Fitting an antibody to a bacterial manganese transport regulator

A protein surface that mixes charged and oily side chains poses a chemical problem: a binder has to cover the oily parts while compensating every charge it takes away from water. Here that surface was a largely helical site on a bacterial manganese transport regulator, and the binder was an antibody Fv. All structures and outcomes were computed rather than measured, with each effect judged by comparing predicted interfaces.

The target sequence was: MEKLSFSLEDYIEEIYNQVLKNGQAKVTAIADALGVRKASVTGALNVLSEKKLINYAPYSPITLTAQGEKIAKEVLKKHENLAEFFVEVLNIPCDEALEIACKMEHIVSDKLFDNMVKLTEYVKSSQTDLKKIF

The starting antibody, our first baseline, was: VH: QVQLVQSGAEVKKPGASVKVSCKAFGYSFLRYVIHWVRQAPGQGLEWVGWIIIMSGISNYAQKFQGRVTMTRDTSISTAYMELSRLRSDDTAVYYCARTRDFSDVFSPLLYWGQGTMVTVSS VL: DIQMTQSPSSVSASVGDRVTIACRASQSVNDYLNWYQQRPGKAPQLLIYAASTLNSGVPSRFSGSGSGTDFTLTINSLQPEDFATYYCQQSYTVWTTFGGGTKLEIK

In silico complex, binder last:
């Protein structure tokens, strides 16, 4: 699977979330959600379209191709795995965990990420109540 | 042993609101989607909406848009559906149901709650 | 919204019979078509997903076929526990919809 830049990963994830919520994504909604200018959104959409990950044309709704949806799901899965670690292992409220996971995903090494996932699964399977530590 | 346990029956007057709960047992509540499906007496199944538990992203059938809100409290593994401005034709059994697959709104509905009867009468 | 039309609305049959139930989508749903069984007074149960894949624990007398717009649920050699209402559901779009149901009654 082709690896996207961290910036493009944020864009494809947001497109996917908006498609889930609204059936389509719009430039203004993406810009608002990511806190970026519309010109930056347009530039990212052109790159994603060139990579055949989205359907992007004038006067048409923005949607994902099959390959784009696959990549978006993989990116979202990484965010969810990180957030689950914060919730299940560190007892962090879910909304805070998601926000932090989105910011951290770009700096977490593959090794650190793998170990966080393994520890999360260990804690869940052992049924150890770590909440009493915190 | 996956289980979804819903709150008890409700009787409401037109114009009121109802909030139905769905408590999850035996699985990682964060990893799934919960759908809400209703069934009026003697009628078929009608989809109300879904919520992705991790993110809180939700979507609703158009006829309920503006009257339904789906939320969750991950600390007690519980999903909620609140329906406002109730009408007599909202009388139905309301089911929560969990998807088969992780965080996939397109996944089939594998585990169902027992249902909550909501009766709306003058 | 994608409309799901089931036919017939009810079927009378005897134990041992073979029954087919049709489900038609107003536009293609590829293979994102699921079947549920609902016994009287009970919550629905998943029978078949992805048009033709049997859910774990579902007897082999159940089968599903079709793709696109036309789908069929088949029950071979009906058993007493099979008398129930059957629903199809498209899960192709974020706005999933159910068919109207087919009630299978004992003759």

Residues were numbered sequentially along each chain, and each trial was built on and compared with the baseline, the best design so far.

In trial 1, heavy-chain Leu30Gly, binding was expected to be weaker than the baseline's. The leucine, in CDR-H1, had rested against target Val87 and Cys94, and the variant could not be placed reliably. Glycine has no side chain, so it probably left that nonpolar patch uncovered.

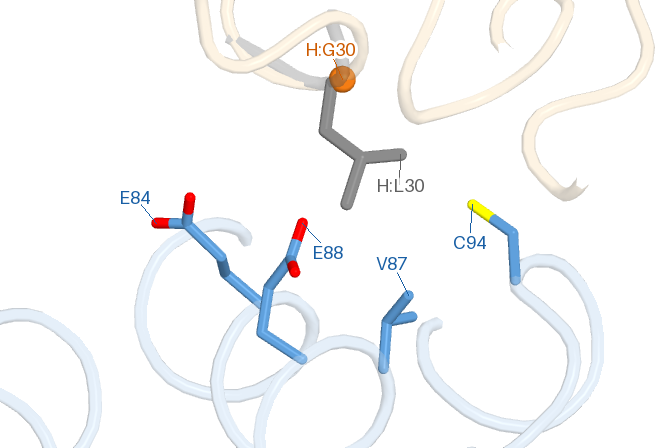
Heavy-chain Leu30Gly is laid onto the earlier pose near target Val87 and Cys94, with the old side chain gray, the new residue orange and the target blue. In every panel, a dashed line is a polar contact in that particular model; the text goes by what most predictions agree on, which may be fewer bonds.

In trial 2, heavy-chain Arg31Met, predicted affinity was lost. This CDR-H1 arginine had hydrogen-bonded to target Asn81 and formed a salt bridge with Glu84. Methionine could replace neither interaction, which may have mattered in this baseline, although the variant's pose was uncertain.

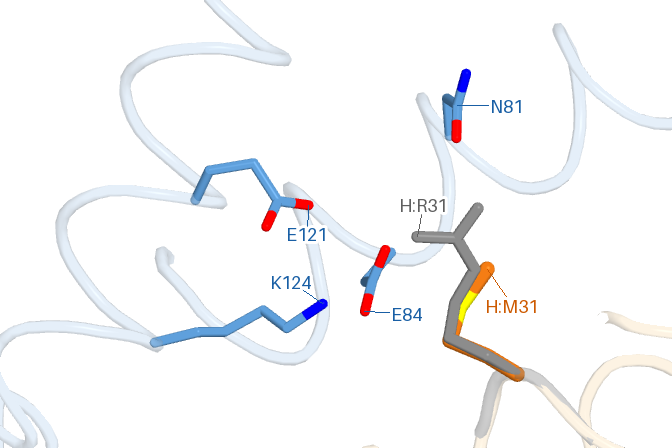
Heavy-chain Arg31Met is overlaid on the earlier pose near target Asn81 and Glu84.

Trial 3 combined heavy-chain Ser55Asp with light-chain Ser91Ala, and was modelled to bind less tightly than the baseline. The first serine, in CDR-H2, had grazed target Leu98, while the second, in CDR-L3, had no lasting target contact. No dependable pose emerged. A charge beside leucine could be costly, but either swap might have been responsible.

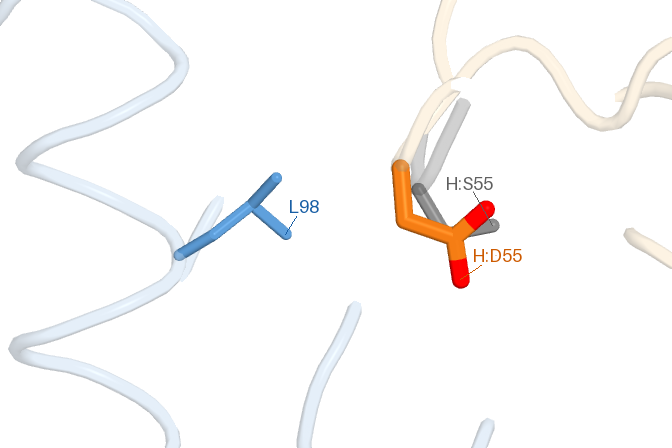
Heavy-chain Ser55Asp is shown with target Leu98.

In trial 4, heavy-chain Ser55Asn, the predicted bond with the target was weaker than the baseline's. The new contacts were unresolved, but asparagine is neutral, so the spot beside target Leu98 may simply have preferred a small residue.

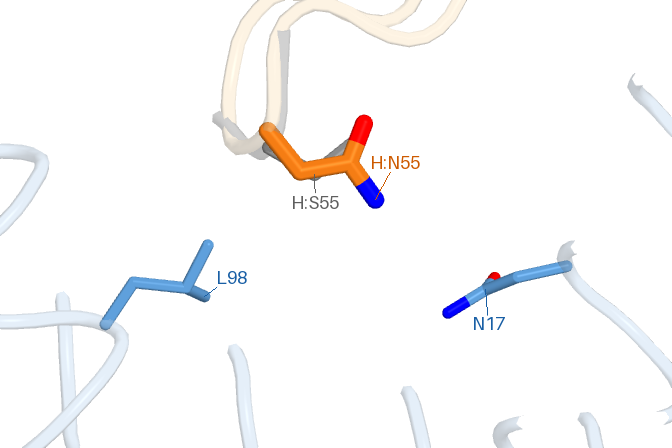
Heavy-chain Ser55Asn is shown with target Asn17 and Leu98.

Trial 5 paired heavy-chain Arg31Met with light-chain Val94Pro, and was expected to bind less avidly than the baseline. The arginine's links to target Asn81 and Glu84 were again removed, along with a CDR-L3 valine that had leaned on target Leu20. Proline might have distorted that loop, but its share was unclear, as was the pose.

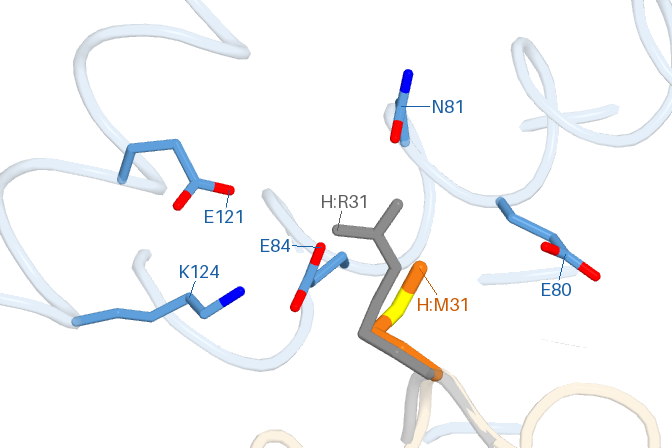
Heavy-chain Arg31Met is overlaid on the earlier pose near target Glu80, Asn81 and Glu84.

For trial 6, heavy-chain Leu30Lys with heavy-chain Phe106Trp, affinity was estimated to be lower than the baseline's. Lysine brought charge to the position facing target Val87 and Cys94, while tryptophan enlarged a CDR-H3 ring that had touched target Leu20. Either could have spoiled the fit, and the modelled complex was too uncertain to say which.

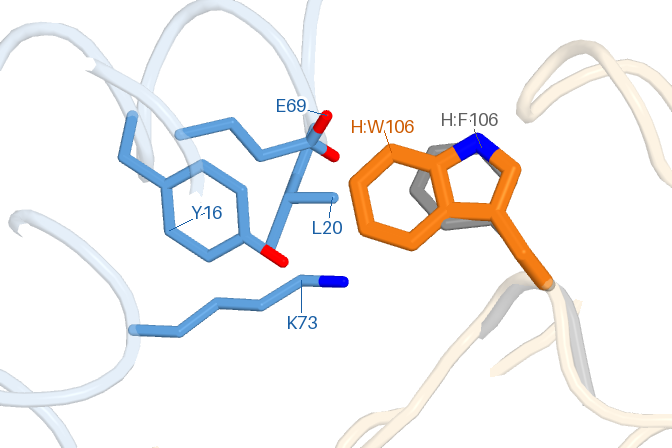
Heavy-chain Phe106Trp is overlaid on the earlier pose near target Tyr16 and Leu20.

In trial 7, heavy-chain Ile57Met, binding was expected to be far stronger than the baseline's. The CDR-H2 isoleucine had contacted target Asn17, whereas methionine reached both Asn17 and Leu20. Its longer, unbranched chain probably followed the helix surface better. Elsewhere, heavy-chain Arg31 no longer sat near the like charge of target Lys124. This variant became the baseline.

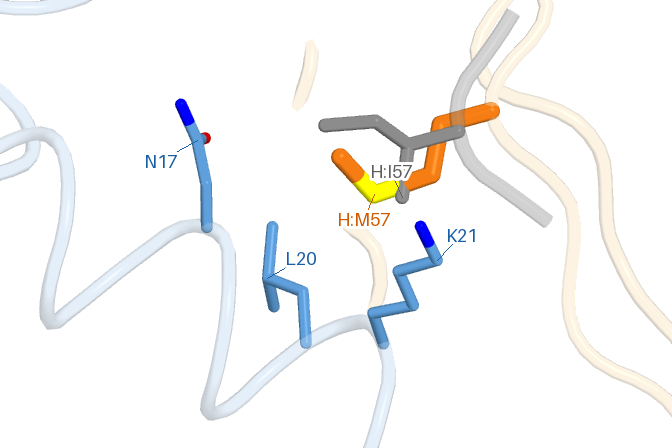
Heavy-chain Ile57Met is shown with target Asn17, Leu20 and Lys21.

In trial 8, heavy-chain Arg31Tyr, a great deal of predicted affinity was lost. The arginine had engaged target Asn81 and Glu84, and the variant found no convincing pose. A rigid, neutral ring could not keep the salt bridge and may also have crowded the helix.

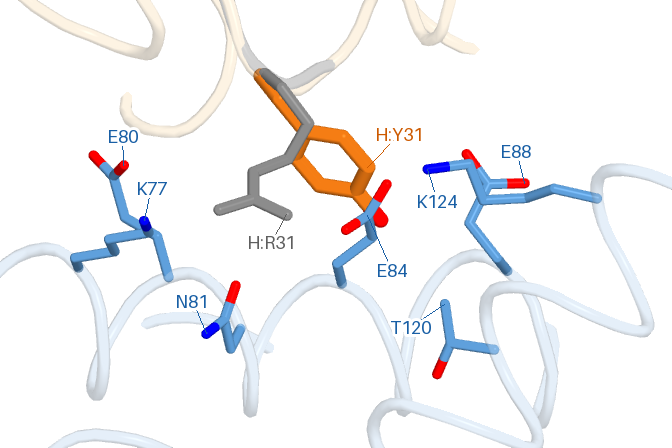
Heavy-chain Arg31Tyr is overlaid on the earlier pose near target Asn81 and Glu84.

Trial 9, heavy-chain Phe106Tyr with light-chain Val94Ile, was modelled to bind about as tightly as the baseline. Phenylalanine had lain against target Tyr16 and Leu20, which tyrosine only brushed, while isoleucine kept valine's contact with Leu20. Heavy-chain Val105 gained contact with target Leu20, but light-chain Trp95 lost target Asn22, and heavy-chain Arg31 again approached target Lys124. These changes apparently balanced, and neither swap was kept.

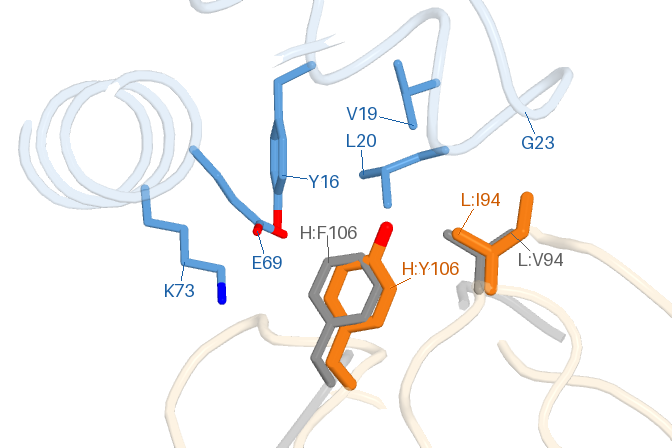
Heavy-chain Phe106Tyr and light-chain Val94Ile are shown with target Tyr16, Val19 and Leu20.

In trial 10, heavy-chain Met57Lys with heavy-chain Asp104Lys, the predicted bond was far weaker than the baseline's. The methionine had covered target Asn17 and Leu20, and the CDR-H3 aspartate had formed a salt bridge with target Lys73. The new arrangement was uncertain, but burying a charge or turning attraction into repulsion could each explain the loss.

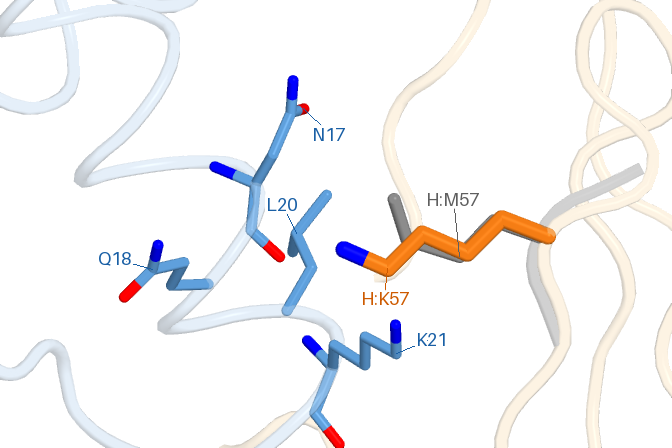
Heavy-chain Met57Lys is overlaid on the earlier pose near target Asn17, Leu20 and Lys21.

In trial 11, the binder with heavy-chain Met54Lys was expected to bind far less avidly than the baseline. This CDR-H2 methionine had nestled against target Glu80 and Ala83. Despite the nearby acid, lysine gave no reliable pose, suggesting that the position called for nonpolar packing.

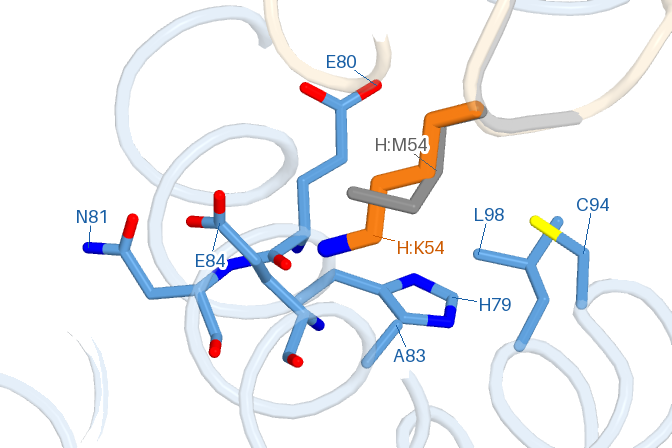
Heavy-chain Met54Lys is overlaid on the earlier pose near target Glu80, Ala83 and Leu98.

For trial 12, heavy-chain Ser55Ile with heavy-chain Met57Phe, affinity was estimated to be far below the baseline's. Serine had skimmed target Leu98, and methionine had fitted against target Asn17 and Leu20. Neither replacement could be located with confidence. Both added bulk, so crowding was plausible at either position.

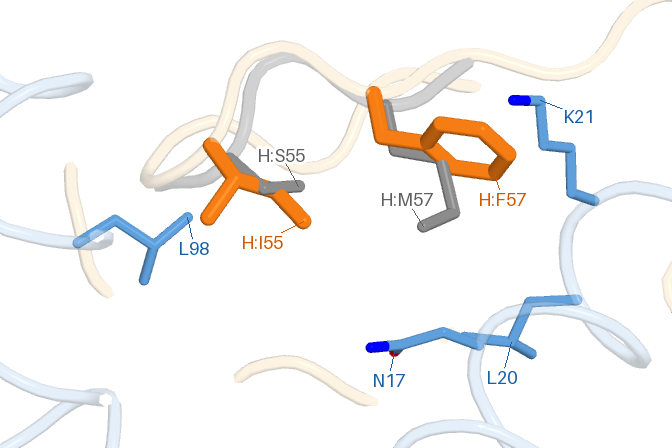
Heavy-chain Met57Phe and Ser55Ile are overlaid on the earlier pose near target Asn17, Leu20 and Leu98.

Trial 13 returned to heavy-chain Arg31Met, and binding was expected to be on par with the baseline's. Methionine gave up the hydrogen bond to target Asn81 and the salt bridge to Glu84, but lay along Glu80, Asn81 and Glu84. The same swap had hurt in trial 2, so heavy-chain Met57 seemingly made those polar links less necessary. The baseline kept its arginine.

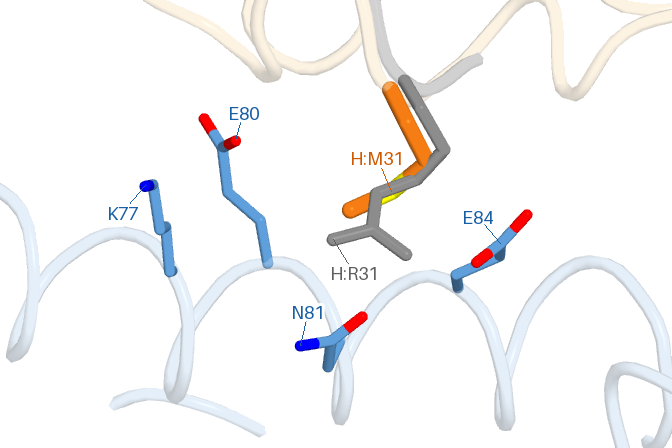
Heavy-chain Arg31Met is shown with target Glu80, Asn81 and Glu84.

In trial 14, heavy-chain Trp50Met, predicted affinity fell steeply. The CDR-H2 tryptophan had pressed against target Leu20, and the variant's placement was unresolved. A slender methionine probably could not replace that broad aromatic face.

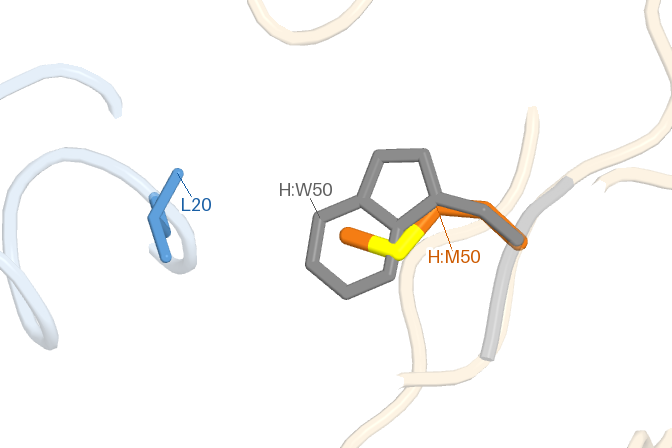
Heavy-chain Trp50Met is shown with target Leu20.

Trial 15, light-chain Val94Thr, was modelled to bind more tightly than the baseline. Threonine has nearly valine's shape, and it kept the packing against target Leu20 while adding a hydrogen bond to that residue's backbone. That bond likely explained the gain, and the swap joined heavy-chain Met57 in the baseline.

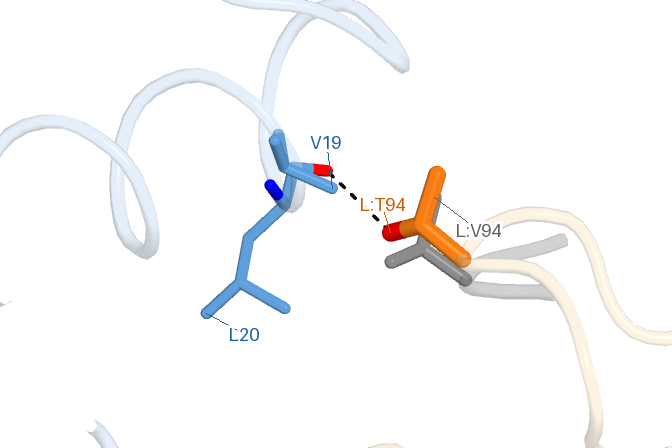
Light-chain Val94Thr is shown with target Val19 and Leu20.

Trial 16 repeated heavy-chain Trp50Met, and the predicted bond was far weaker than in the new baseline. Again no trustworthy pose appeared. The light-chain threonine apparently could not compensate for removing the ring from target Leu20.

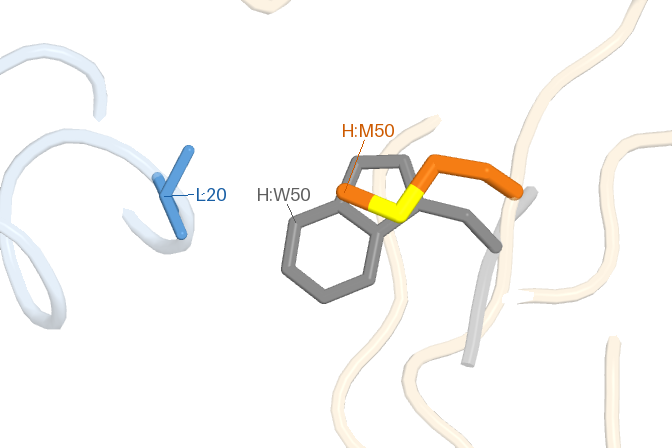
Heavy-chain Trp50Met is shown beside target Leu20.

In trial 17, the binder with heavy-chain Leu30Ile and light-chain Tyr32Arg was expected to bind more avidly than the baseline. Isoleucine kept leucine's contact with target Val87 and added Glu84. In CDR-L1, tyrosine had scarcely reached target Glu69, whereas arginine formed a salt bridge with it, albeit near the positive target Lys73. Heavy-chain Ser28 moved its hydrogen bond from target Lys124 to Glu84, heavy-chain Arg72 regained a salt bridge with target Asp95, and heavy-chain Phe106 gained contact with target Glu69. Both packing and charge pairing may have helped, and the swaps were kept together without either being tested alone.

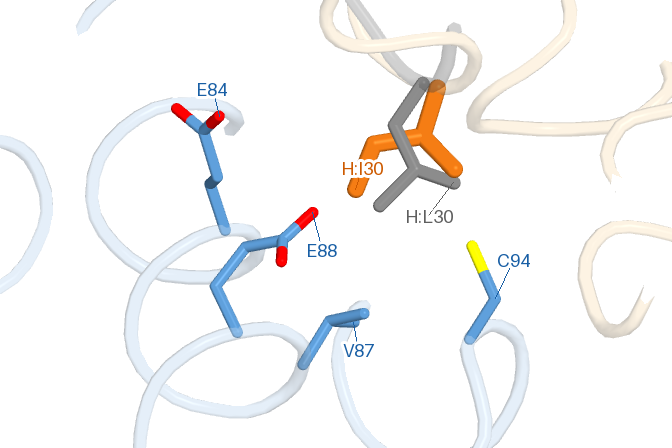
Heavy-chain Leu30Ile is shown with target Glu84, Val87, Glu88 and Cys94.

The best design overall thus carried heavy-chain Leu30Ile and Ile57Met with light-chain Tyr32Arg and Val94Thr. It was predicted to bind far better than the start, with a confidently modelled interface in which heavy-chain Met57 still lay against target Asn17, though no longer against Leu20.

Its sequence was: VH: QVQLVQSGAEVKKPGASVKVSCKAFGYSFIRYVIHWVRQAPGQGLEWVGWIIIMSGMSNYAQKFQGRVTMTRDTSISTAYMELSRLRSDDTAVYYCARTRDFSDVFSPLLYWGQGTMVTVSS VL: DIQMTQSPSSVSASVGDRVTIACRASQSVNDRLNWYQQRPGKAPQLLIYAASTLNSGVPSRFSGSGSGTDFTLTINSLQPEDFATYYCQQSYTTWTTFGGGTKLEIK

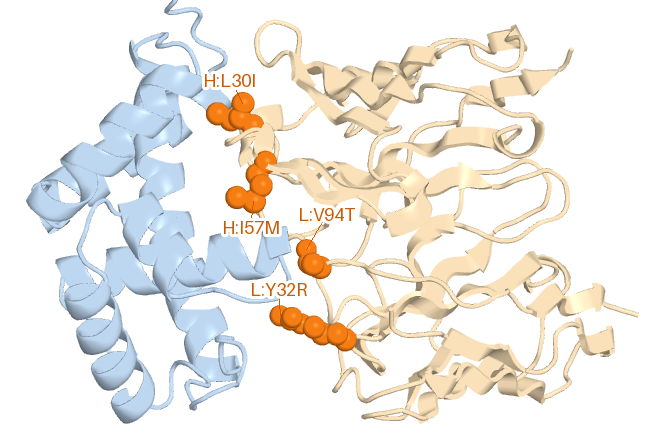
The whole final complex shows the target in pale blue and the binder in pale orange, with side chains that differ from the start as orange spheres.

So what did this target want from a binder? The predictions favored surrounding target Leu20 with the aromatic rings of heavy-chain Trp50 and Phe106, and with a light-chain threonine at 94 that could both pack and hydrogen-bond. On the heavy chain, they favored flexible methionines at 54 and 57, a branched nonpolar residue at 30, a small serine at 55, and a long, flexible side chain at 31, where arginine was the safer choice. Around this packing, the preferred design paired heavy-chain Arg31, Arg72 and Asp104 with target Glu84, Asp95 and Lys73, respectively, and light-chain Arg32 with target Glu69.

The predictions argued against shrinking heavy-chain positions 30 or 50, enlarging 55, or placing tyrosine at 31 or lysine at 54. On the weaker evidence of paired swaps, they also disfavored lysine at heavy-chain 30, 57 or 104, phenylalanine at 57, tryptophan at 106, and proline at light-chain 94.